# Minibinder mutations against a Synechococcus AIG2-like protein

The target was a gamma-glutamylcyclotransferase AIG2-like domain-containing protein from an unclassified Synechococcus.

Target sequence, possibly a single domain of the protein: MQSLDRLFVYGTLKANGSAHDLIRGAEREADGLVENAEVIEVRGYPMLRSGSGTVPGEVYLIPEDRWSALDEWEDAPRAYQRRKRRLMDGREVWVYEAP

Starting minibinder: NELTMPPAEAERLIREARAIRERLESDPGVSFDEIRAELRSIVNRALFGKSRRRILRVLSNLKPREEFIRFARFLARLIEKLA

Folding the sequences together gives this model.
């Protein structure tokens, strides 16, 4: 394992989400808040986008070799795009959000 | 290496996953138990080790038709990358 990056999750990848097993075993950090964002519903799934709100979510340290499967699950970059954001507490995280 | 497979085998598995997606989209009477078994067979032939276990667990948790459709597309794309 060469590196770990933070992933902020707010939908199917959350601990109680249907796809959580894609990140099972990854270290969970303290939950976080993404400012200047909102969640909309697209075809029954949550999608984060820039907005005036604050979005709560879970944060995991993801090994390098898991990102390919996560991108395919999220159909990135078509359905979701993976972008960096800064949480309210200063942590930099990846987020699957609106294109 | 552990996720690599011959291109011809990968192509066949991709076609099988796409056919399952088509049935899910076109046949309202499809049995989700049968679909799960078919997808499990593809996962077992395509993946090994920890990757196989994680993907099988995702498959076991799927419930609505839309999740099976999403999984079938995901699986086809994942196999494409392994080839």
């Amino acid at each position: 394992m060469q590196s770990l990056d933070r992933l902020f999750v707010y939908g199917t990848l959350k601990a109680n989400g249907s796809a959580h097993d894609l990140i099972r075993g990854a270290e969970r950090e303290a939950d976080g808040l993404v400012e200047n964002a909102e969640v909309i519903e697209v075809r029954g799934y949550p999608m984060l986008r820039s907005g005036s709100g604050t979005v709560p979510g879970e944060v995991y340290l993801i090994p390098e070799d898991r990102w390919s499967a996560l991108d395919e699950w999220e159909d990135a970059p078509r359905a979701y795009q993976r972008r960096k954001r800064r949480l309210m507490d200063g942590r930099e995280v990846w987020v699957y959000e609106a294109p | 290496n552990e996720l690599t497979m011959p291109p011809a085998e990968a192509e066949r598995l991709i076609r099988e996953a796409r056919a399952i997606r088509e049935r899910l989209e076109s046949d309202p009477g499809v049995s989700f138990d049968e679909i799960r078994a078919e997808l499990r067979s593809i996962v077992n032939r395509a993946l090994f080790g920890k990757s196989r276990r994680r993907i099988l667990r995702v498959l076991s948790n799927l419930k609505p038709r839309e999740e099976f459709i999403r999984f079938a597309r995901f699986l086809a794309r994942l196999i494409e990358k392994l080839a």

All structures and binding outcomes here were computed, and however reasonable they seem, none was measured.

## 1. R57W

The starting design was the first template, the running best against which a candidate was compared. R57W replaced its Arg57, on helix 3, which rested against target Asp21 near the like-charged Arg24. The calculation strongly disfavored this candidate and could not place it reliably on the target. Any relief from charge repulsion may have been outweighed by the difficulty of fitting a bulky, rigid indole.

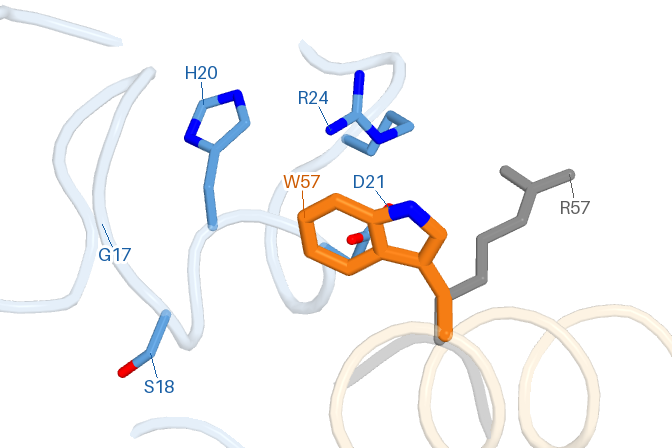
R57W laid onto the template's pose near target Asp21 and Arg24, with the old side chain gray, the new one orange and target residues blue. Each close-up shows one of several predicted models, with close polar atoms joined by dashes; some don't hold up in repeat predictions, and the text doesn't count them.

## 2. R73M

On binder helix 4, R73M removed an arginine that formed a salt bridge with target Asp75. The candidate tied with the template in silico and was not kept. Met73 touched target Pro77, while binder Arg70 gained contacts with target Ala76 and Pro77, including a hydrogen bond to the Ala76 backbone. These gains perhaps offset the lost salt bridge and the lost packing of binder Arg77 against target Glu72.

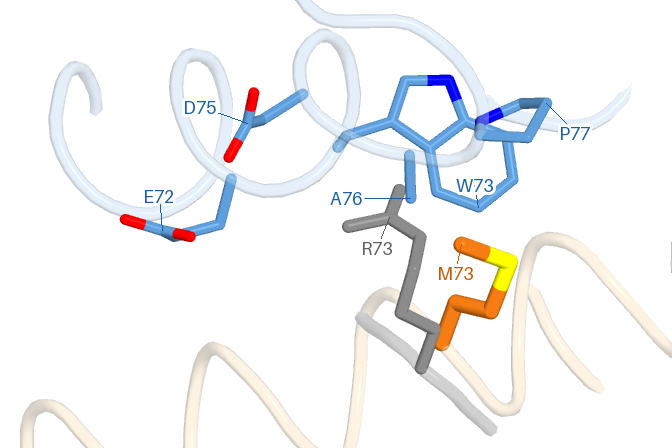
R73M with target Asp75, Ala76 and Pro77.

## 3. R54D

R54D reversed the charge of binder Arg54, a helix 3 residue lying against target Asp21 and Arg66. It underperformed in silico, and no dependable binding mode emerged. Aspartate might have complemented Arg66, but it was possibly too short to preserve the packing and may have been repelled by Asp21.

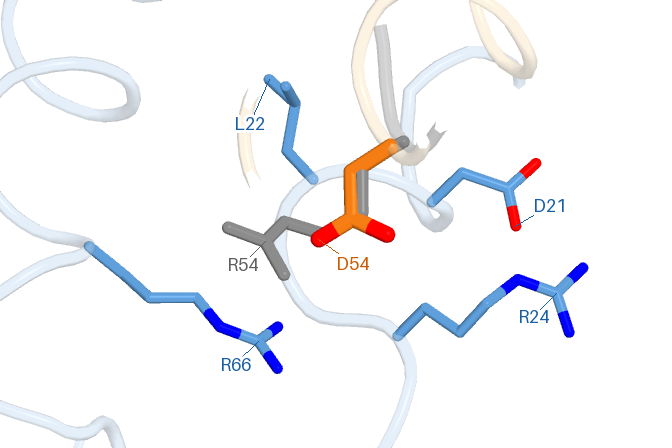
R54D with target Asp21, Leu22, Arg24 and Arg66.

## 4. R70D

Binder Arg70, on helix 4, lay against target Trp73, hydrogen-bonded to its backbone and formed a salt bridge with target Glu74. The mutation R70D was heavily disfavored by the calculation. The complex was too uncertain to assign contacts, but a short acid would probably forfeit these interactions and bring a like charge toward Glu74.

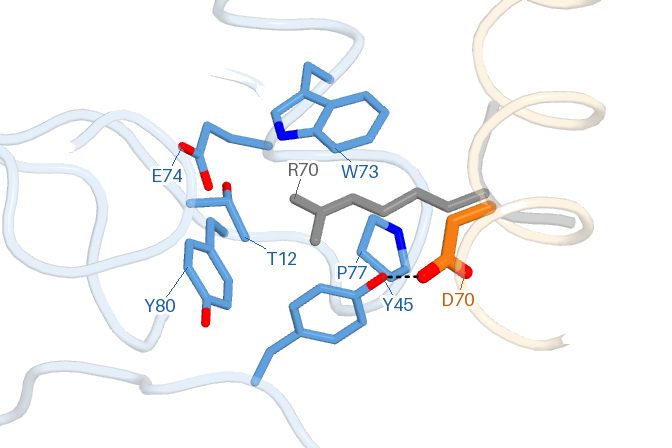
R70D near target Tyr45, Trp73 and Glu74.

## 5. R54A/R70T

This candidate exchanged two binder arginines for small neutral residues: Arg54, which touched target Asp21 and Arg66, and Arg70, which engaged target Trp73 and Glu74. The pair underperformed the template in silico, with no trustworthy docked structure. Neither alanine nor threonine has arginine's reach or charge, a likely cause, although their separate effects could not be distinguished.

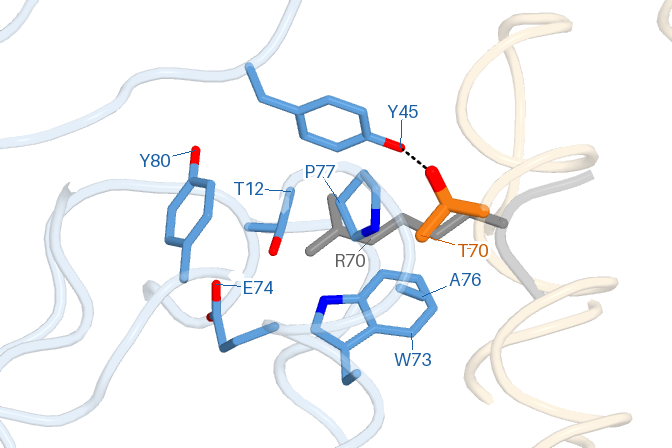
The R70T mutation of R54A/R70T, near target Tyr45, Trp73 and Glu74.

## 6. R54Q

R54Q put a neutral amide where binder Arg54 had met target Asp21 and Arg66. The calculation disfavored it by a wide margin and left its placement unresolved. Every replacement of Arg54 had removed the like-charge pairing with Arg66, suggesting that arginine's length or its charge near Asp21 mattered more than that repulsion. The contacts did not explain why glutamine fared worse than aspartate.

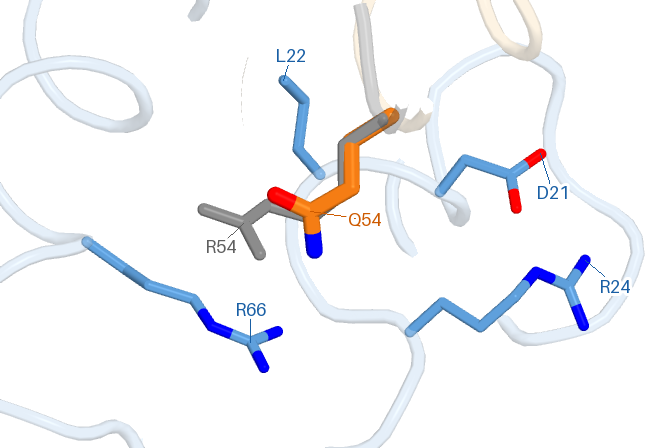
R54Q beside target Asp21 and Arg66.

## 7. R77W

Binder Arg77, on helix 4, touched target Glu72 and paired with Asp75, close to the target's positive Arg78. With R77W, the calculation showed no real preference, and the template stayed. Trp77 spread over target Ser68, Ala69 and Glu72. Binder Glu66 and Phe74 reached target Tyr45 and Leu22, respectively, and binder Arg73 gained a salt bridge to Glu72. The gains seemed to be canceled by the missing Arg77 salt bridge and reduced packing at binder Arg54, Val58 and Leu78.

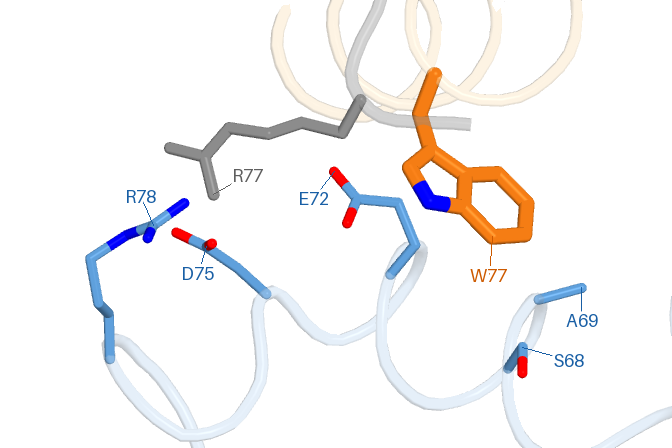
R77W with target Ser68, Ala69, Glu72, Asp75 and Arg78.

## 8. F74I

F74I changed binder Phe74, whose ring extended from helix 4 onto target Ala69, Glu72 and Trp73. The candidate underperformed severely in silico and yielded no credible complex. Isoleucine is also hydrophobic, but it is shorter and branches next to the backbone, so it probably could not fill the same space.

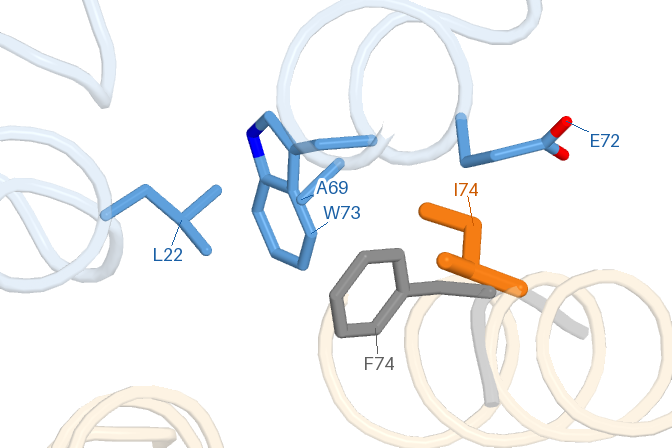
F74I with target Leu22, Ala69, Glu72 and Trp73.

## 9. R57M/L78G

Methionine replaced binder Arg57, next to target Asp21 and Arg24, and glycine replaced binder Leu78, which contacted target Ala69 from helix 4. The calculation disfavored the combination without settling on a bound arrangement. Glycine removes a packing side chain and tends to destabilize helices, making it a plausible cause, but neither mutation was tested alone.

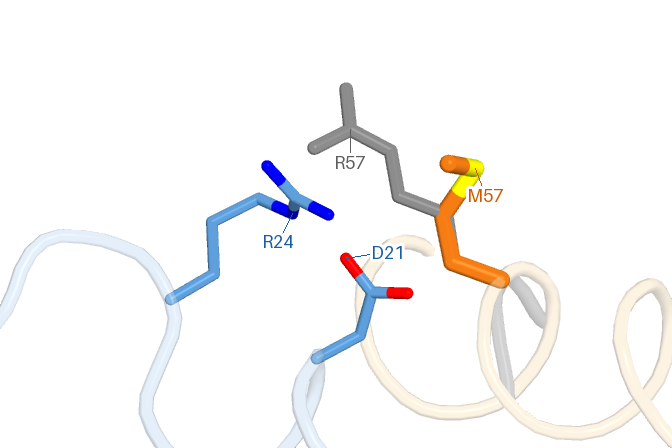
The R57M mutation of R57M/L78G, near target Asp21 and Arg24.

## 10. F74L

F74L placed leucine where binder Phe74 had covered target Ala69, Glu72 and Trp73. In silico, it greatly underperformed the template, and its contacts could not be reliably modelled. Leucine suits helices well, so the problem it shared with isoleucine was more likely a short, branched shape than a weakened helix.

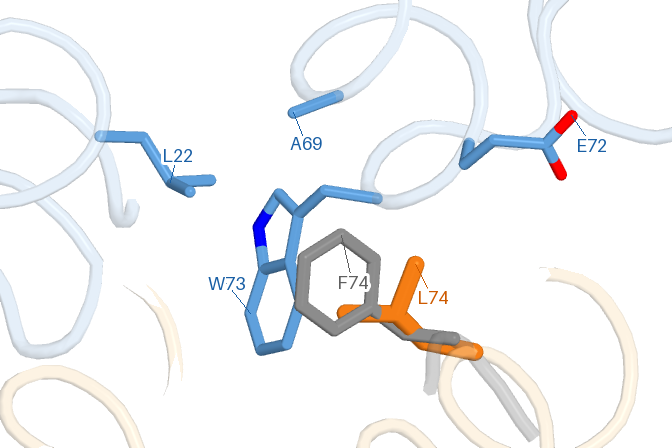
F74L among target Leu22, Ala69, Glu72 and Trp73.

## 11. E67D

E67D shortened binder Glu67, a helix 4 residue hydrogen-bonded to target Ser18, by one methylene. The candidate was favored by the calculation and became the template. Asp67 kept the Ser18 bond and added hydrogen bonding to target Tyr45, including through the backbone. Binder Glu66 also settled against Tyr45, and binder Phe74 reached target Leu22. The shorter acid may have let this part of the helix sit closer to the target.

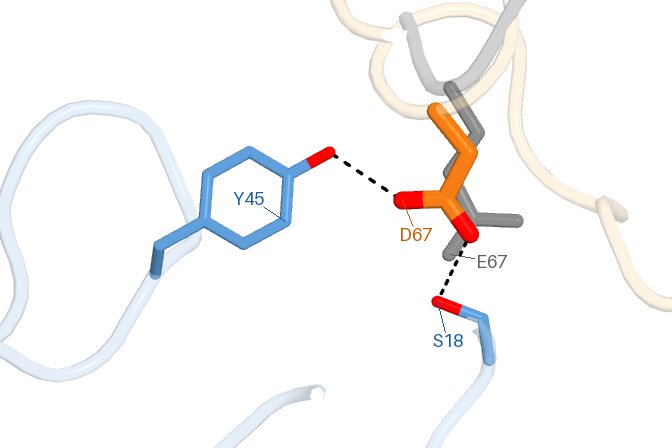
E67D with target Ser18 and Tyr45.

## 12. R73E

In the Asp67 template, binder Arg73 hydrogen-bonded to the backbone of target Trp73 and leaned on target Asp75. Its charge reversal, R73E, was strongly disfavored by the calculation, and no convincing complex was found. Since neutral methionine had been tolerated earlier, repulsion from the target's acidic Glu72, Glu74 and Asp75 was a likelier cause than the loss of arginine itself.

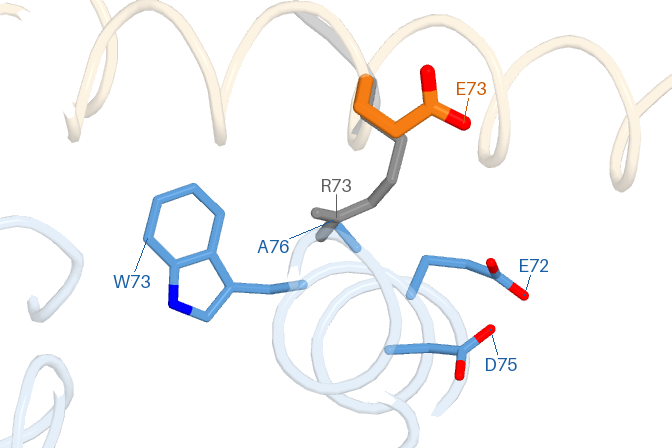
R73E near target Glu72, Trp73 and Asp75.

## 13. I55W/K81S

This pair enlarged binder Ile55, which only grazed target Leu22 from helix 3, and shortened binder Lys81, which formed a hydrogen bond to target Ser68 and a salt bridge with Glu72 from helix 4. The candidate underperformed by a large margin in silico, and its position on the target was uncertain. Crowding by tryptophan, loss of the lysine's charge pairing, or both could have been responsible.

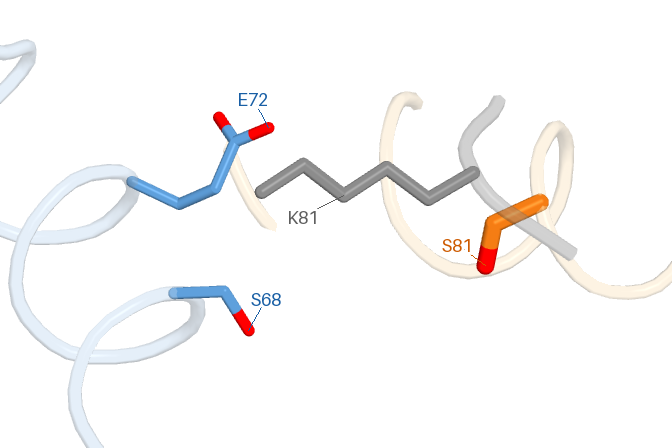
The K81S mutation of I55W/K81S, with target Ser68 and Glu72.

## 14. L47P

L47P altered Leu47, in a binder loop that made no lasting contact with the target. It outperformed the template in silico and was carried forward alongside E67D. Pro47 made no consistent target contact either, so contacts did not explain the gain. Proline restricts backbone motion and might have steadied the loop leading into helix 3.

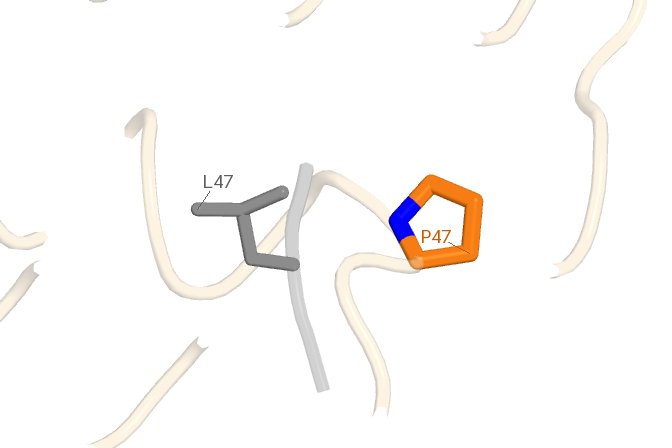
L47P, with no target residue close enough to be drawn.

## 15. K81E

K81E reversed the charge of binder Lys81, which still hydrogen-bonded to target Ser68 and paired with target Glu72. The calculation disfavored the mutation, and lysine was retained. Glu81 preserved a hydrogen bond to Ser68 but placed a negative charge near Glu72, probably turning an attraction into a repulsion.

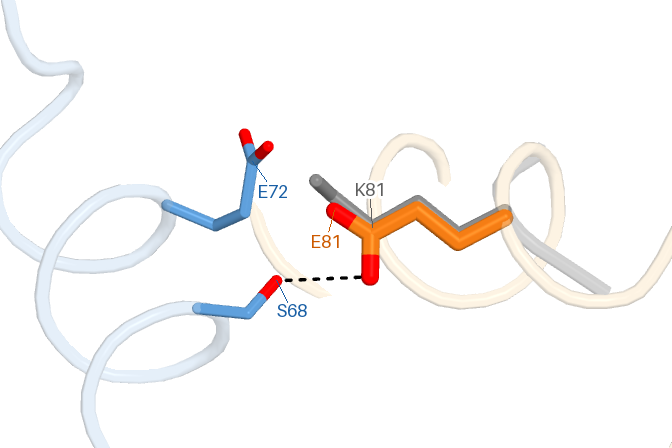
K81E beside target Ser68 and Glu72.

## 16. R57L/F74M

Leucine replaced binder Arg57, which touched target Asp21 near Arg24, and methionine replaced binder Phe74, which contacted target Leu22, Ala69, Glu72 and Trp73. The candidate outperformed the template in silico, and both mutations were kept.

Leu57 maintained the Asp21 contact without a positive charge near Arg24, and Met74 kept the ring's partners except Ala69. Binder Arg54 lost contact with target Asp21 and Leu22, as did binder Phe71 with target Trp73. Leucine may have eased repulsion without tryptophan's bulk, and flexible, unbranched methionine may have reached where isoleucine and leucine could not at position 74. Neither mutation could be credited separately.

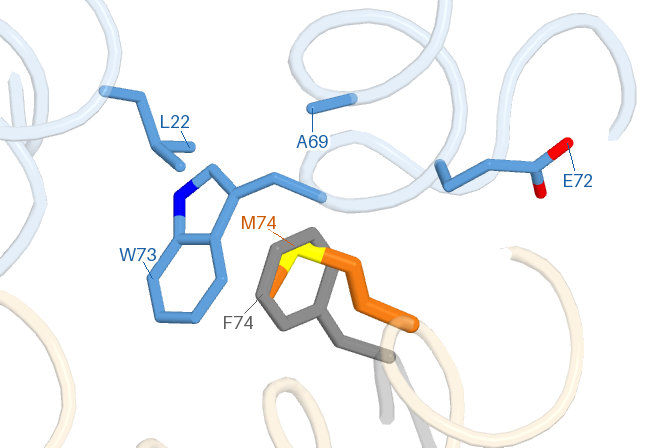
The F74M mutation of R57L/F74M, with target Leu22, Ala69, Glu72 and Trp73.

## The resulting design

The best design carried L47P/R57L/E67D/F74M. It far outperformed the starting minibinder in silico, and its interface was predicted with confidence.

Final sequence: NELTMPPAEAERLIREARAIRERLESDPGVSFDEIRAELRSIVNRAPFGKSRRRILLVLSNLKPREDFIRFARMLARLIEKLA

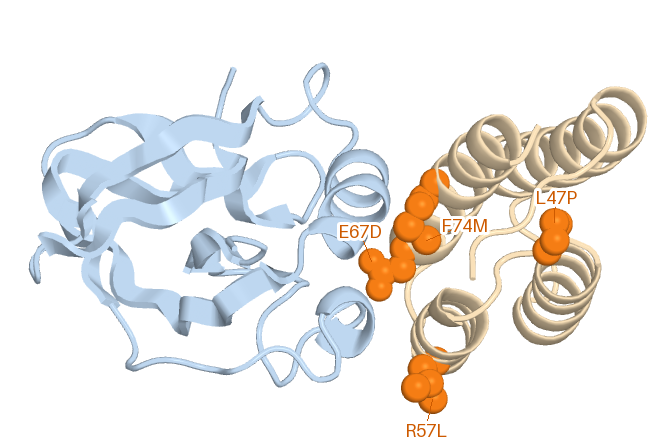
The whole final complex, with the target pale blue, the binder pale orange and side chains that differ from the start as orange spheres.

## What the predictions favored

Binder helices 3 and 4 carried the modelled interface. Along helix 4, the predictions favored long, positive side chains facing the target's Glu72, Glu74 and Asp75, particularly binder Arg70, which also engaged target Trp73, and binder Lys81. Methionine at binder position 73 and tryptophan at 77 were tolerated without benefit.

Binder position 74 suited a hydrophobic side chain with reach, phenylalanine or methionine, against target Leu22 and Trp73. Aspartate was preferred to glutamate at binder position 67, where it linked target Ser18 and Tyr45, and proline was preferred to leucine in the binder loop at 47.

On helix 3, the predictions favored keeping Arg54 despite the nearby target Arg66, and favored Leu57 when paired with Met74. Binder Val58 and Asn61 both contacted target Asp21 but were never varied.

The calculations argued against acids at binder positions 54, 70, 73 and 81, glutamine at 54, tryptophan at 57, and leucine or isoleucine at 74. Tryptophan at 55 and small residues at 78 or 81 were also suspect, though they appeared only in disfavored pairs.